# Fitting a minibinder to the transcription elongation factor GreA

The surface covered by the binder was a patchwork of short helices, strands and proline-rich loops, with hydrophobic side chains lying beside polar groups that could form hydrogen bonds. It belonged to GreA, a transcription elongation factor from the bacterial candidate phyla. Every structure and outcome described here was computed, and none was measured.

Target sequence: MQKFYLTKAGLEKFERELEGLKKRRPEIAEAIASAREQGDLSENSEYQTAKEEQEILESRIDELESILKNVSIIDGSSRHSKTAVALGSTIHLKEAAGGGELVFKLVGTMEADPFENIISDESPIGQALLGKKVGDKVALPRPSGPLDCEITAIK

Starting binder, 63 residues: ETRRERFERIKERLLELLREALEAGDARRADRVLWMRDDFIGARPEMDSEPYVRRARELIRAQ

Modelled complex:
């Protein structure tokens, strides 16, 4: 299944488009039903036009639903998304299960502060993230078992 | 504050938070606090003999 990477604004745009298309479903269904209730198939142009519009509508809905089912949110800023994780990076992650979000800042060991999610580049989490890029899947070591995540932004 | 003093202070503070999570019966918070402690110390969990850390691992394993 292909993954799609969208900014928050891009996601909202697709969601608005999908909602608008779904609002048109009943209108087109009424147009088809009305054309059929006339009881005369010689008016095929209205029926065919409505059926064609329905096919286009449903095809676009299917496409958008597929995209939205497989989307990961990224920061679209080129400054924030161009680099691999390095010392000084702030890393945003999304948990693979449940959709929870995590944010870490990667620093040197002397500056690490676990109360603020500021982690050392030498620590297990830091080592798992160092050098990774947006879209990379990582497994973060933790007591309850590795946490599968995907990097959504590097700032 | 020296590097060693800072390290020990943060370790002790994390242990306090872990004790609080255990007293509240909050396994999710205990898991989060232990995760940050393990990461800060450098991931030698089998070498950690603190009684509250062992209790936290048992609580988390039971989930």
């Amino acid at each position: 299944m292909q993954k799609f990477y969208l900014t928050k604004a891009g996601l909202e745009k697709f969601e608005r488009e999908l909602e608008g298309l779904k609002k048109r479903r009943p209108e087109i269904a009424e147009a088809i039903a009305s054309a059929r209730e006339q009881g005369d198939l010689s008016e095929n142009s209205e029926y065919q036009t409505a059926k064609e519009e329905q096919e286009i509508l449903e095809s676009r809905i299917d496409e958008l639903e597929s995209i939205l089912k497989n989307v990961s949110i990224i920061d679209g800023s080129s400054r924030h998304s161009k680099t691999a994780v390095a010392l000084g990076s702030t890393i945003h992650l999304k948990e693979a299960a449940g959709g929870g979000e995590l944010v870490f800042k990667l620093v040197g060991t002397m500056e690490a502060d676990p109360f603020e999610n500021i982690i050392s580049d030498e620590s297990p989490i830091g080592q798992a993230l160092l050098g990774k890029k947006v879209g990379d899947k990582v497994a973060l070591p933790r007591p309850s078992g590795p946490l599968d995540c995907e990097i959504t932004a590097i700032k | 504050e020296t590097r060693r003093e800072r390290f020990e202070r943060i370790k002790e503070r994390l242990l306090e938070l872990l004790r609080e999570a255990l007293e509240a019966g909050d396994a999710r918070r205990a898991d989060r606090v232990l995760w940050m402690r393990d990461d800060f110390i450098g991931a030698r969990p089998e070498m950690d003999s603190e009684p509250y850390v062992r209790r936290a691992r048992e609580l988390i394993r039971a989930q």

The binder's first helix laid Ile10, Arg13, Leu14 and Leu17 against the target's Pro114–Phe115 loop, while its Arg3 and Arg6 reached the target's Met110. On the second helix, Trp35 nestled among the target's Ile125, Leu140, Pro141, Arg142, Pro143 and Leu147, and Asp39 hydrogen-bonded to the target's Ser123 and the backbone of Ile125. Each candidate was made from, and compared with, the best design so far, called the parent. Substituted positions always belong to the binder.

## Candidate 1

With asparagine in place of Arg44, the modelled interface was plausibly less stable. This loop arginine had held no steady target contact, and asparagine only brushed the target's Thr109. The binder shifted, and its Leu34, Phe40 and Ile60 each lost a contact, suggesting an indirect effect on seating.

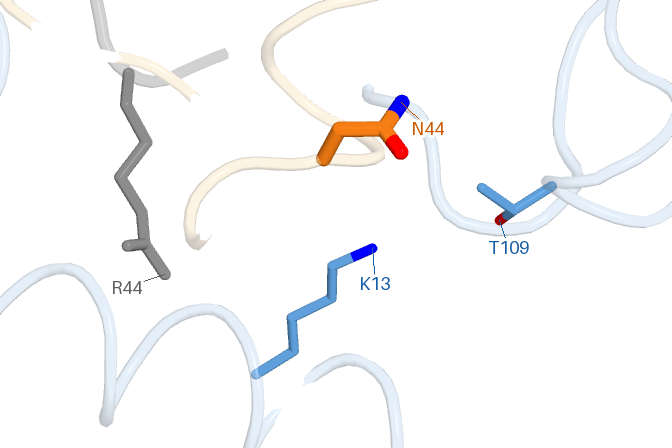
Asparagine (orange) in place of Arg44 (gray, overlaid), with the target's Lys13 and Thr109 (blue). In every panel, a dashed line is a polar contact in that particular model; the text follows the consensus of the predictions, so the two can differ.

## Candidate 2

Asparagine in place of Arg44, together with methionine in place of Glu46, lowered the predicted affinity. Neither residue at loop position 46 engaged the target steadily. The binder's Phe40 and Ile60 again lost contacts, so methionine offered no rescue.

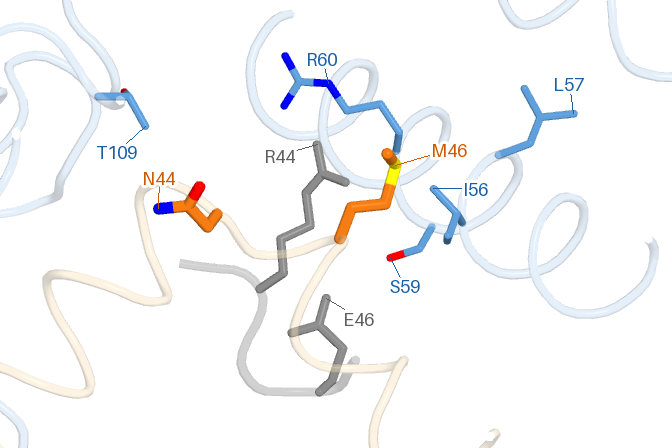
The Asn44 and Met46 substitutions, with the target's Ile56, Leu57, Ser59, Arg60 and Thr109.

## Candidate 3

Given phenylalanine in place of Leu14 and leucine in place of Met36, the binder was expected to grip far more loosely. Leu14 had packed against the target's Pro114 and Phe115, but the ring kept only Pro114. On the second helix, Leu36 lost methionine's light touch on the target's Ile125. Both substitutions preserved hydrophobicity, so shape may have been the difficulty.

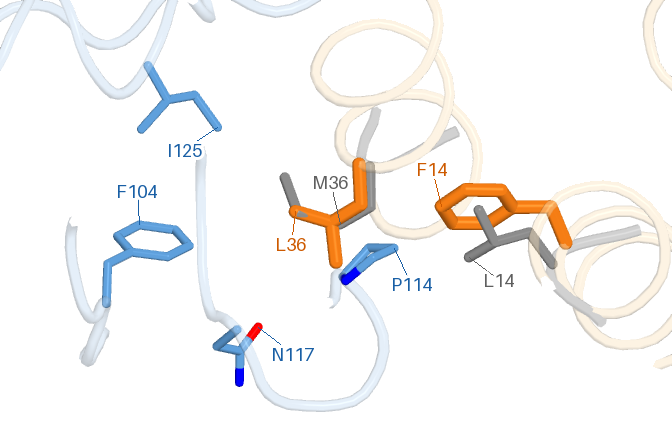
The Phe14 and Leu36 substitutions, with the target's Phe104, Pro114, Asn117 and Ile125.

## Candidate 4

Glutamine in place of Ile60 was judged a large computed loss. From the third helix, isoleucine had rested on the target's Pro143 and Ser144. Glutamine held neither, and the binder moved. A polar amide was probably a poor replacement for compact hydrocarbon beside a proline ring.

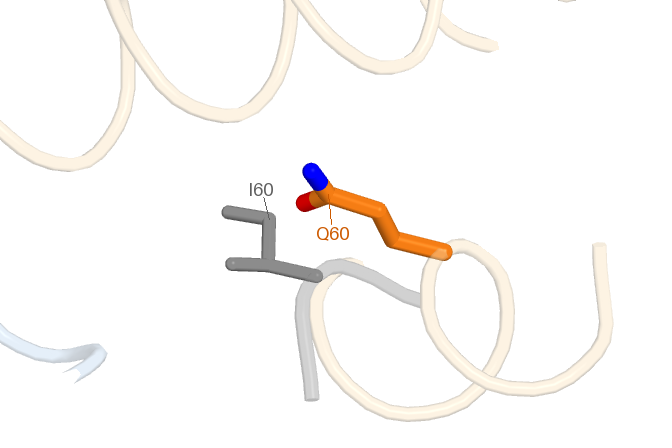
Glutamine in place of Ile60, with no target residue near enough to draw.

## Candidate 5

Phenylalanine in place of Leu14 and lysine in place of Gly42 left the modelled interface plausibly less stable. This time the ring kept the target's Phe115 but lost Pro114. Lys42, on the second helix, packed against the target's Pro124, which glycine had only grazed. The binder shifted, and its Asp31 gained a salt bridge to the target's Arg142, but the additions evidently did not compensate.

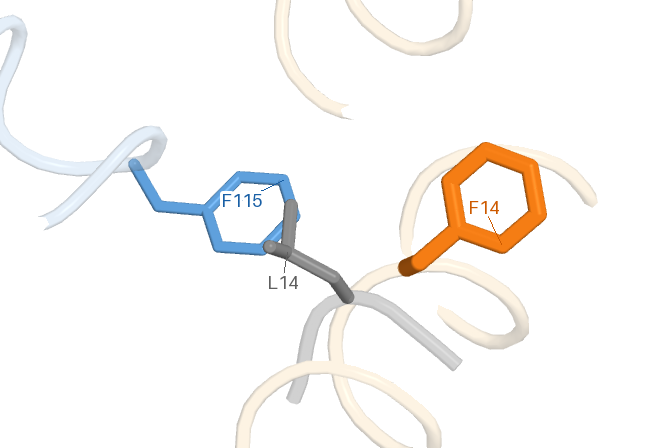
Phenylalanine in place of Leu14, with the target's Phe115.

## Candidate 6

With tryptophan in place of Leu14 and methionine in place of Asp39, predicted affinity fell steeply. The binder could not be placed reliably, so its new contacts were unknown. Methionine's side chain could not reproduce aspartate's hydrogen bonds, and tryptophan may have crowded the target's loop; either could have been responsible.

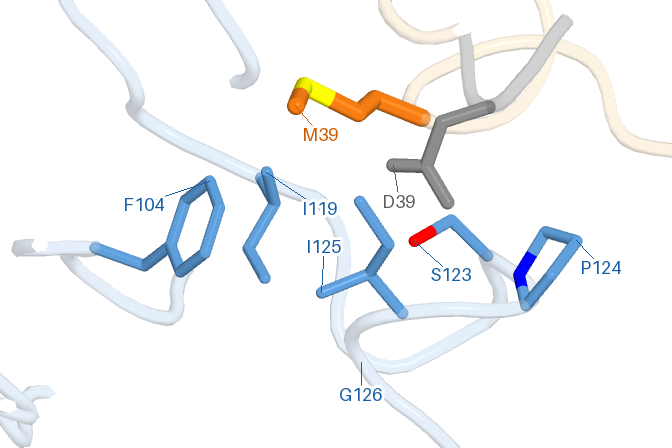
Methionine in place of Asp39, laid onto the parent's pose, with the target's Phe104, Ile119 and Ser123–Gly126.

## Candidate 7

Once isoleucine stood in place of Arg6, the binder was expected to hold more loosely. Arginine had hydrogen-bonded to the target's backbone at Met110 and Ala112. Isoleucine made no lasting contact, and its branched hydrocarbon may have suited this polar edge poorly.

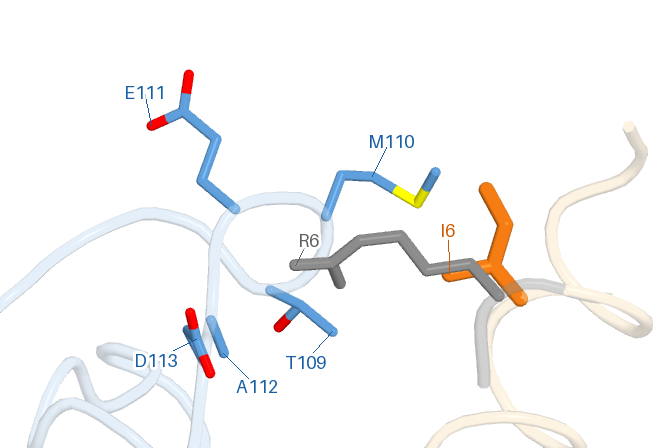
Isoleucine in place of Arg6, with the target's Thr109–Asp113.

## Candidate 8

For tyrosine in place of Ile60, the computed verdict was a loss. The ring left the target's Pro143 and Ser144 and merely skimmed Pro124. As the binder moved, its Asp31 lost a hydrogen bond to the target's Ser144. Like glutamine, tyrosine apparently could not reproduce isoleucine's compact, nonpolar fit.

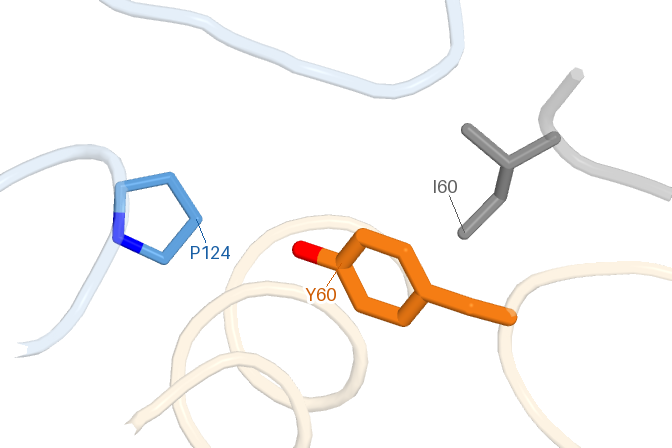
Tyrosine in place of Ile60, with the target's Pro124.

## Candidate 9

Glycine in place of both Met36 and Asp39 made the modelled interface plausibly far less stable, and no dependable pose emerged. The pair removed aspartate's hydrogen bonding and methionine's slight contacts around the target's Phe104. Two flexible glycines may also have weakened the second helix.

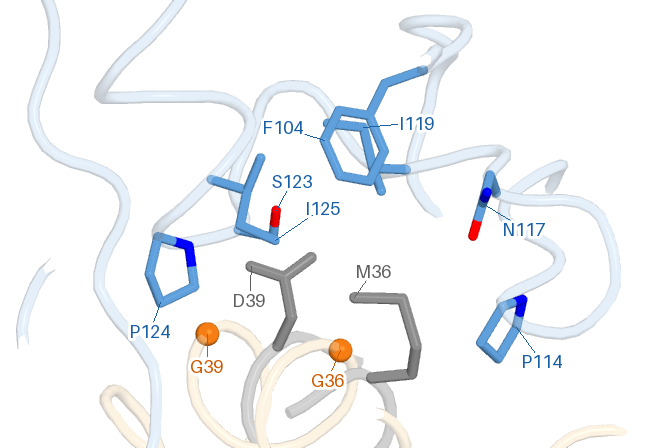
The Gly36 and Gly39 substitutions, laid onto the parent's pose, with target residues including Phe104, Ser123 and Ile125.

## Candidate 10

Lysine in place of Arg13 improved the predicted affinity. Both residues packed against the target's Phe115, as long, positively charged side chains can do beside an aromatic ring. The contacts did not explain the gain. This candidate became the parent.

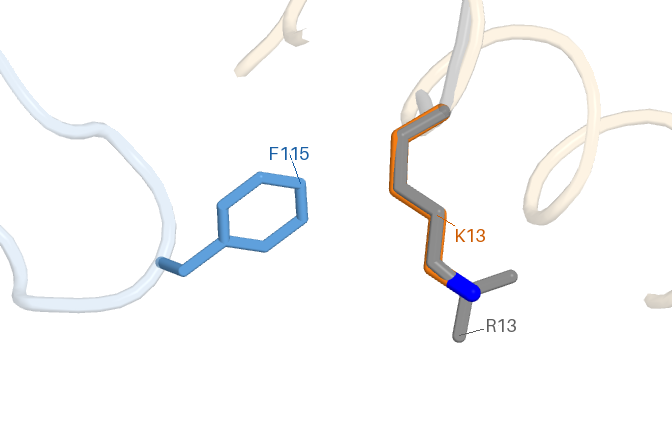
Lysine in place of Arg13, with the target's Phe115.

## Candidate 11

With asparagine in place of Arg44, the new parent's expected grip loosened greatly. In this parent, arginine lay against the target's Ser59 and Arg60 and formed a salt bridge with Glu63. Short, neutral asparagine only grazed the target's Thr109, and the binder shifted. The lost charge pairing may explain why the penalty exceeded that in candidate 1.

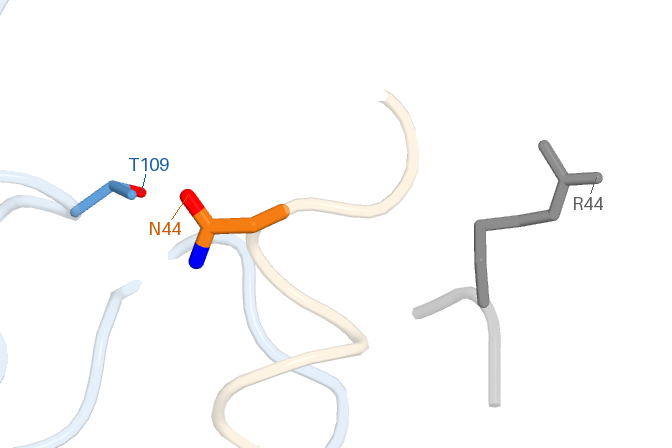
Asparagine in place of Arg44, with the target's Thr109.

## Candidate 12

Arginine in place of Glu46 came out as a computed loss. Glutamate had lightly touched the target's Ile56 and Ser59, and arginine kept only Ile56. Such faint contacts explained little, although reversing the charge near the target's Arg60 may have been unfavorable.

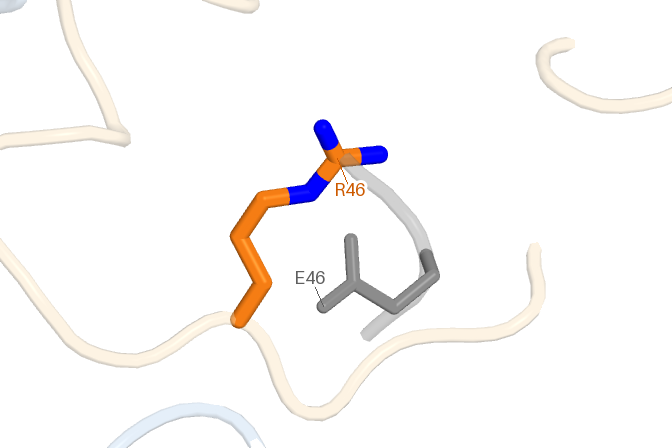
Arginine in place of Glu46, with no target residue near enough to draw.

## Candidate 13

After leucine was put in place of Asp39, the modelled interface was plausibly much less stable. Leucine packed against the target's Phe104, Ile119 and Ile125 and made a backbone hydrogen bond with Ser120. However, the bonds to the target's Ser123 and Ile125 disappeared, and the binder shifted. Backbone amides near the start of a helix, as at the target's Ile125, are good partners for a carboxylate, and extra hydrophobic packing apparently could not replace that pairing.

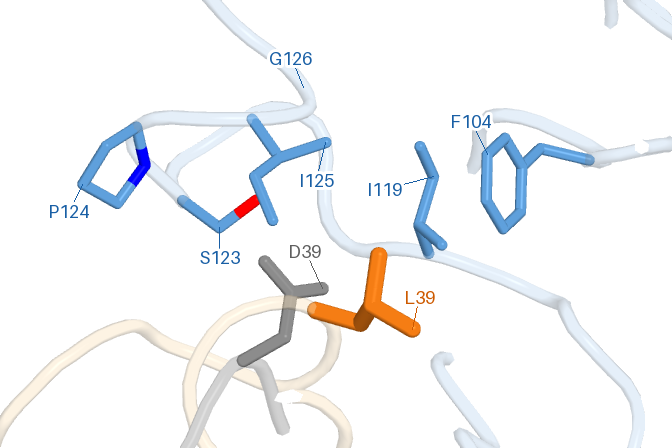
Leucine in place of Asp39, with the target's Phe104, Ile119 and Ser123–Gly126.

## Candidate 14

Lysine in place of Gly42, with methionine in place of Glu46, sharply reduced the predicted affinity. Lysine again packed against the target's Pro124, while methionine lost glutamate's faint contacts. The binder moved, taking its Ile60 off the target's Pro143 and Ser144. Lysine's bulk may have displaced it, but neither substitution was tried alone.

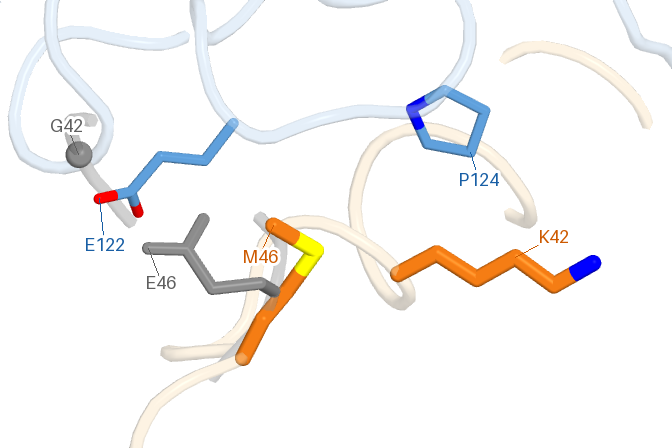
The Lys42 and Met46 substitutions, with the target's Glu122 and Pro124.

## Candidate 15

With phenylalanine in place of both Leu14 and Met36, the binder was expected to grip much more weakly. Phe14 retained the target's Pro114 and Phe115, and Phe36 pressed against the target's Phe104 and Ile125. Elsewhere, the binder's Arg3 and Ile60 each lost a contact, suggesting that the rings fitted locally at the expense of the wider interface.

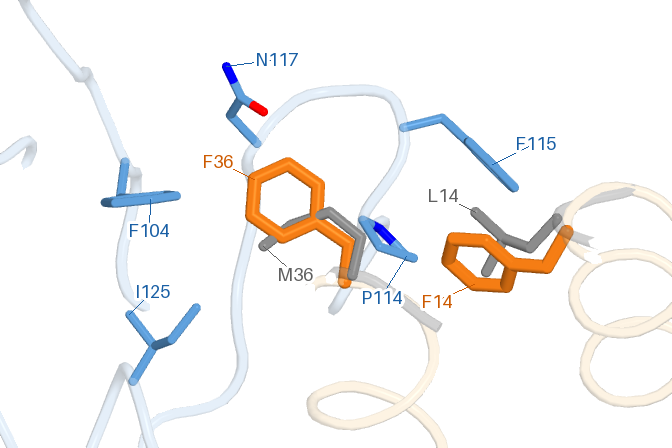
The Phe14 and Phe36 substitutions, with the target's Phe104, Pro114, Phe115, Asn117 and Ile125.

## Candidate 16

Tyrosine in place of Leu17 was judged neutral in the prediction. Both side chains packed against the target's Phe115, so this first-helix position seemed to have room for a ring. The binder's Met36 also settled against the target's Phe104, without evident benefit. The parent was retained.

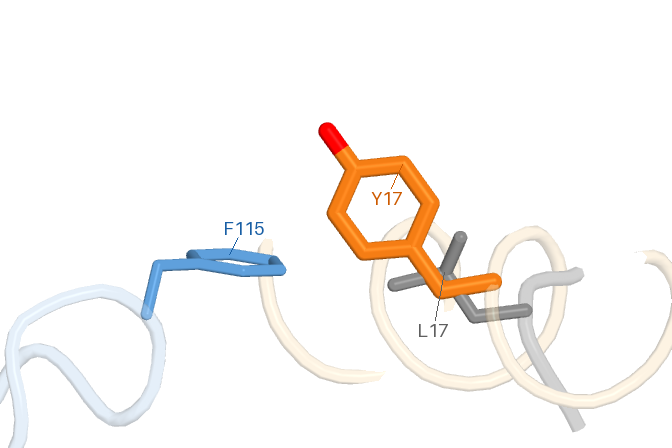
Tyrosine in place of Leu17, with the target's Phe115.

## Candidate 17

Methionine in place of Lys11 and arginine in place of Lys13 made the modelled interface plausibly more stable. Restored Arg13 still lay against the target's Phe115, and neither residue at position 11 touched the target steadily. The binder's Met36, Asp38 and Ala43 gained packing on the target's Phe104, Pro143 and Glu122, respectively, while its Asp31 and Leu34 lost contacts. Similar exchanges had accompanied candidate 11, so they did not explain the gain. Methionine may instead have steadied the binder's own fold. This candidate became the parent.

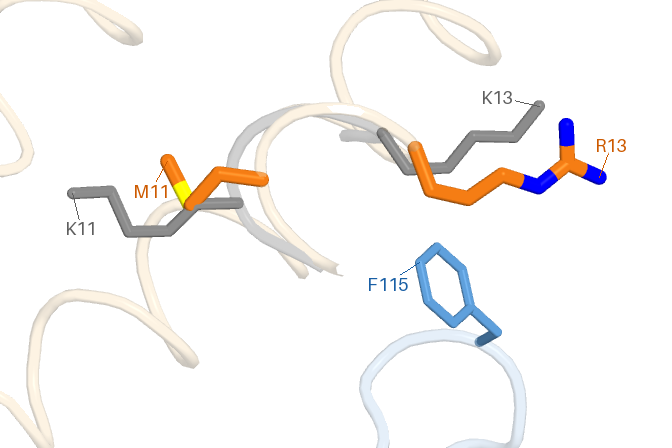
The Met11 and Arg13 substitutions, with the target's Phe115.

## Candidate 18

Serine in place of Arg6 left the predicted affinity about the same. Arginine's hydrogen bond to the target's Ala112 backbone disappeared, and serine made no steady contact. A small polar residue may have been easier to accommodate than isoleucine, although the two were tried in different parents. The parent was retained.

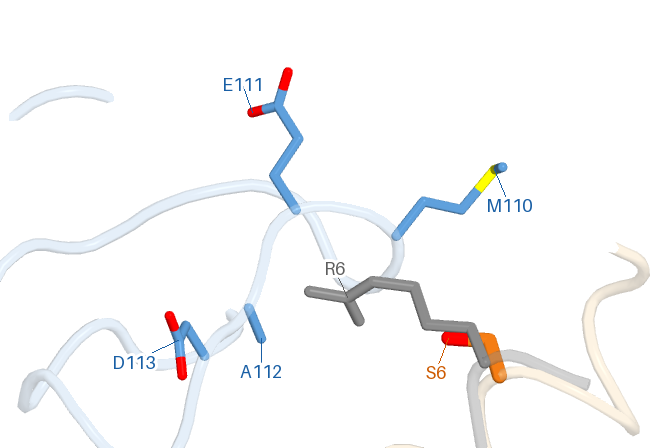
Serine in place of Arg6, with the target's Met110–Asp113.

## The resulting design

Candidate 17 was the best overall, with a confidently modelled interface and far better predicted binding than the start. Because position 13 had reverted, the only net substitution was methionine in place of Lys11, a position without steady target contact.

Final sequence: ETRRERFERIMERLLELLREALEAGDARRADRVLWMRDDFIGARPEMDSEPYVRRARELIRAQ

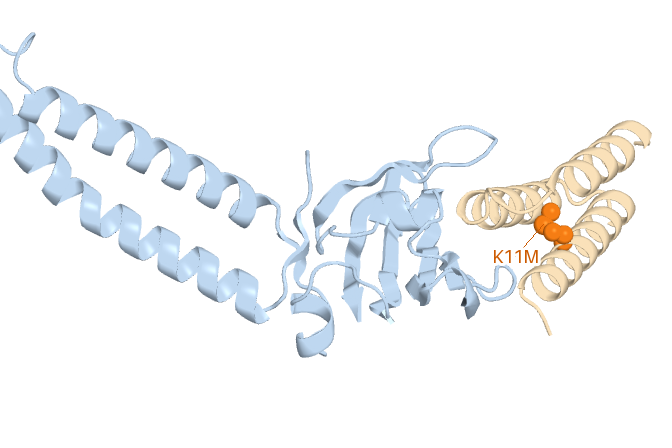
The whole complex, with the target pale blue, the binder pale orange and the substituted Met11 as orange spheres.

## What the predictions favored

The favored binder covered the target's Pro114 and Phe115 with aliphatic side chains at positions 10 and 14, leucine or tyrosine at 17, and a long basic residue at 13. Its Trp35, never varied, filled the hydrophobic patch between the target's Ile125 and Pro143. Its Asp39 supplied hydrogen bonds to the target's Ser123 and Ile125, and every candidate lacking that carboxylate fared far worse.

The predictions also favored methionine at binder position 11 and keeping Arg44, Glu46 and Ile60, although their contacts varied between parents and Ile60 had no steady one in the final complex. Position 6 tolerated serine, whereas isoleucine was disfavored. Aromatic residues at 14, replacements for Met36 and lysine at 42 appeared best avoided, though all were tried only in pairs. Above all, the predictions disfavored exchanging the hydrogen bonds of Asp39 for more hydrophobic contact.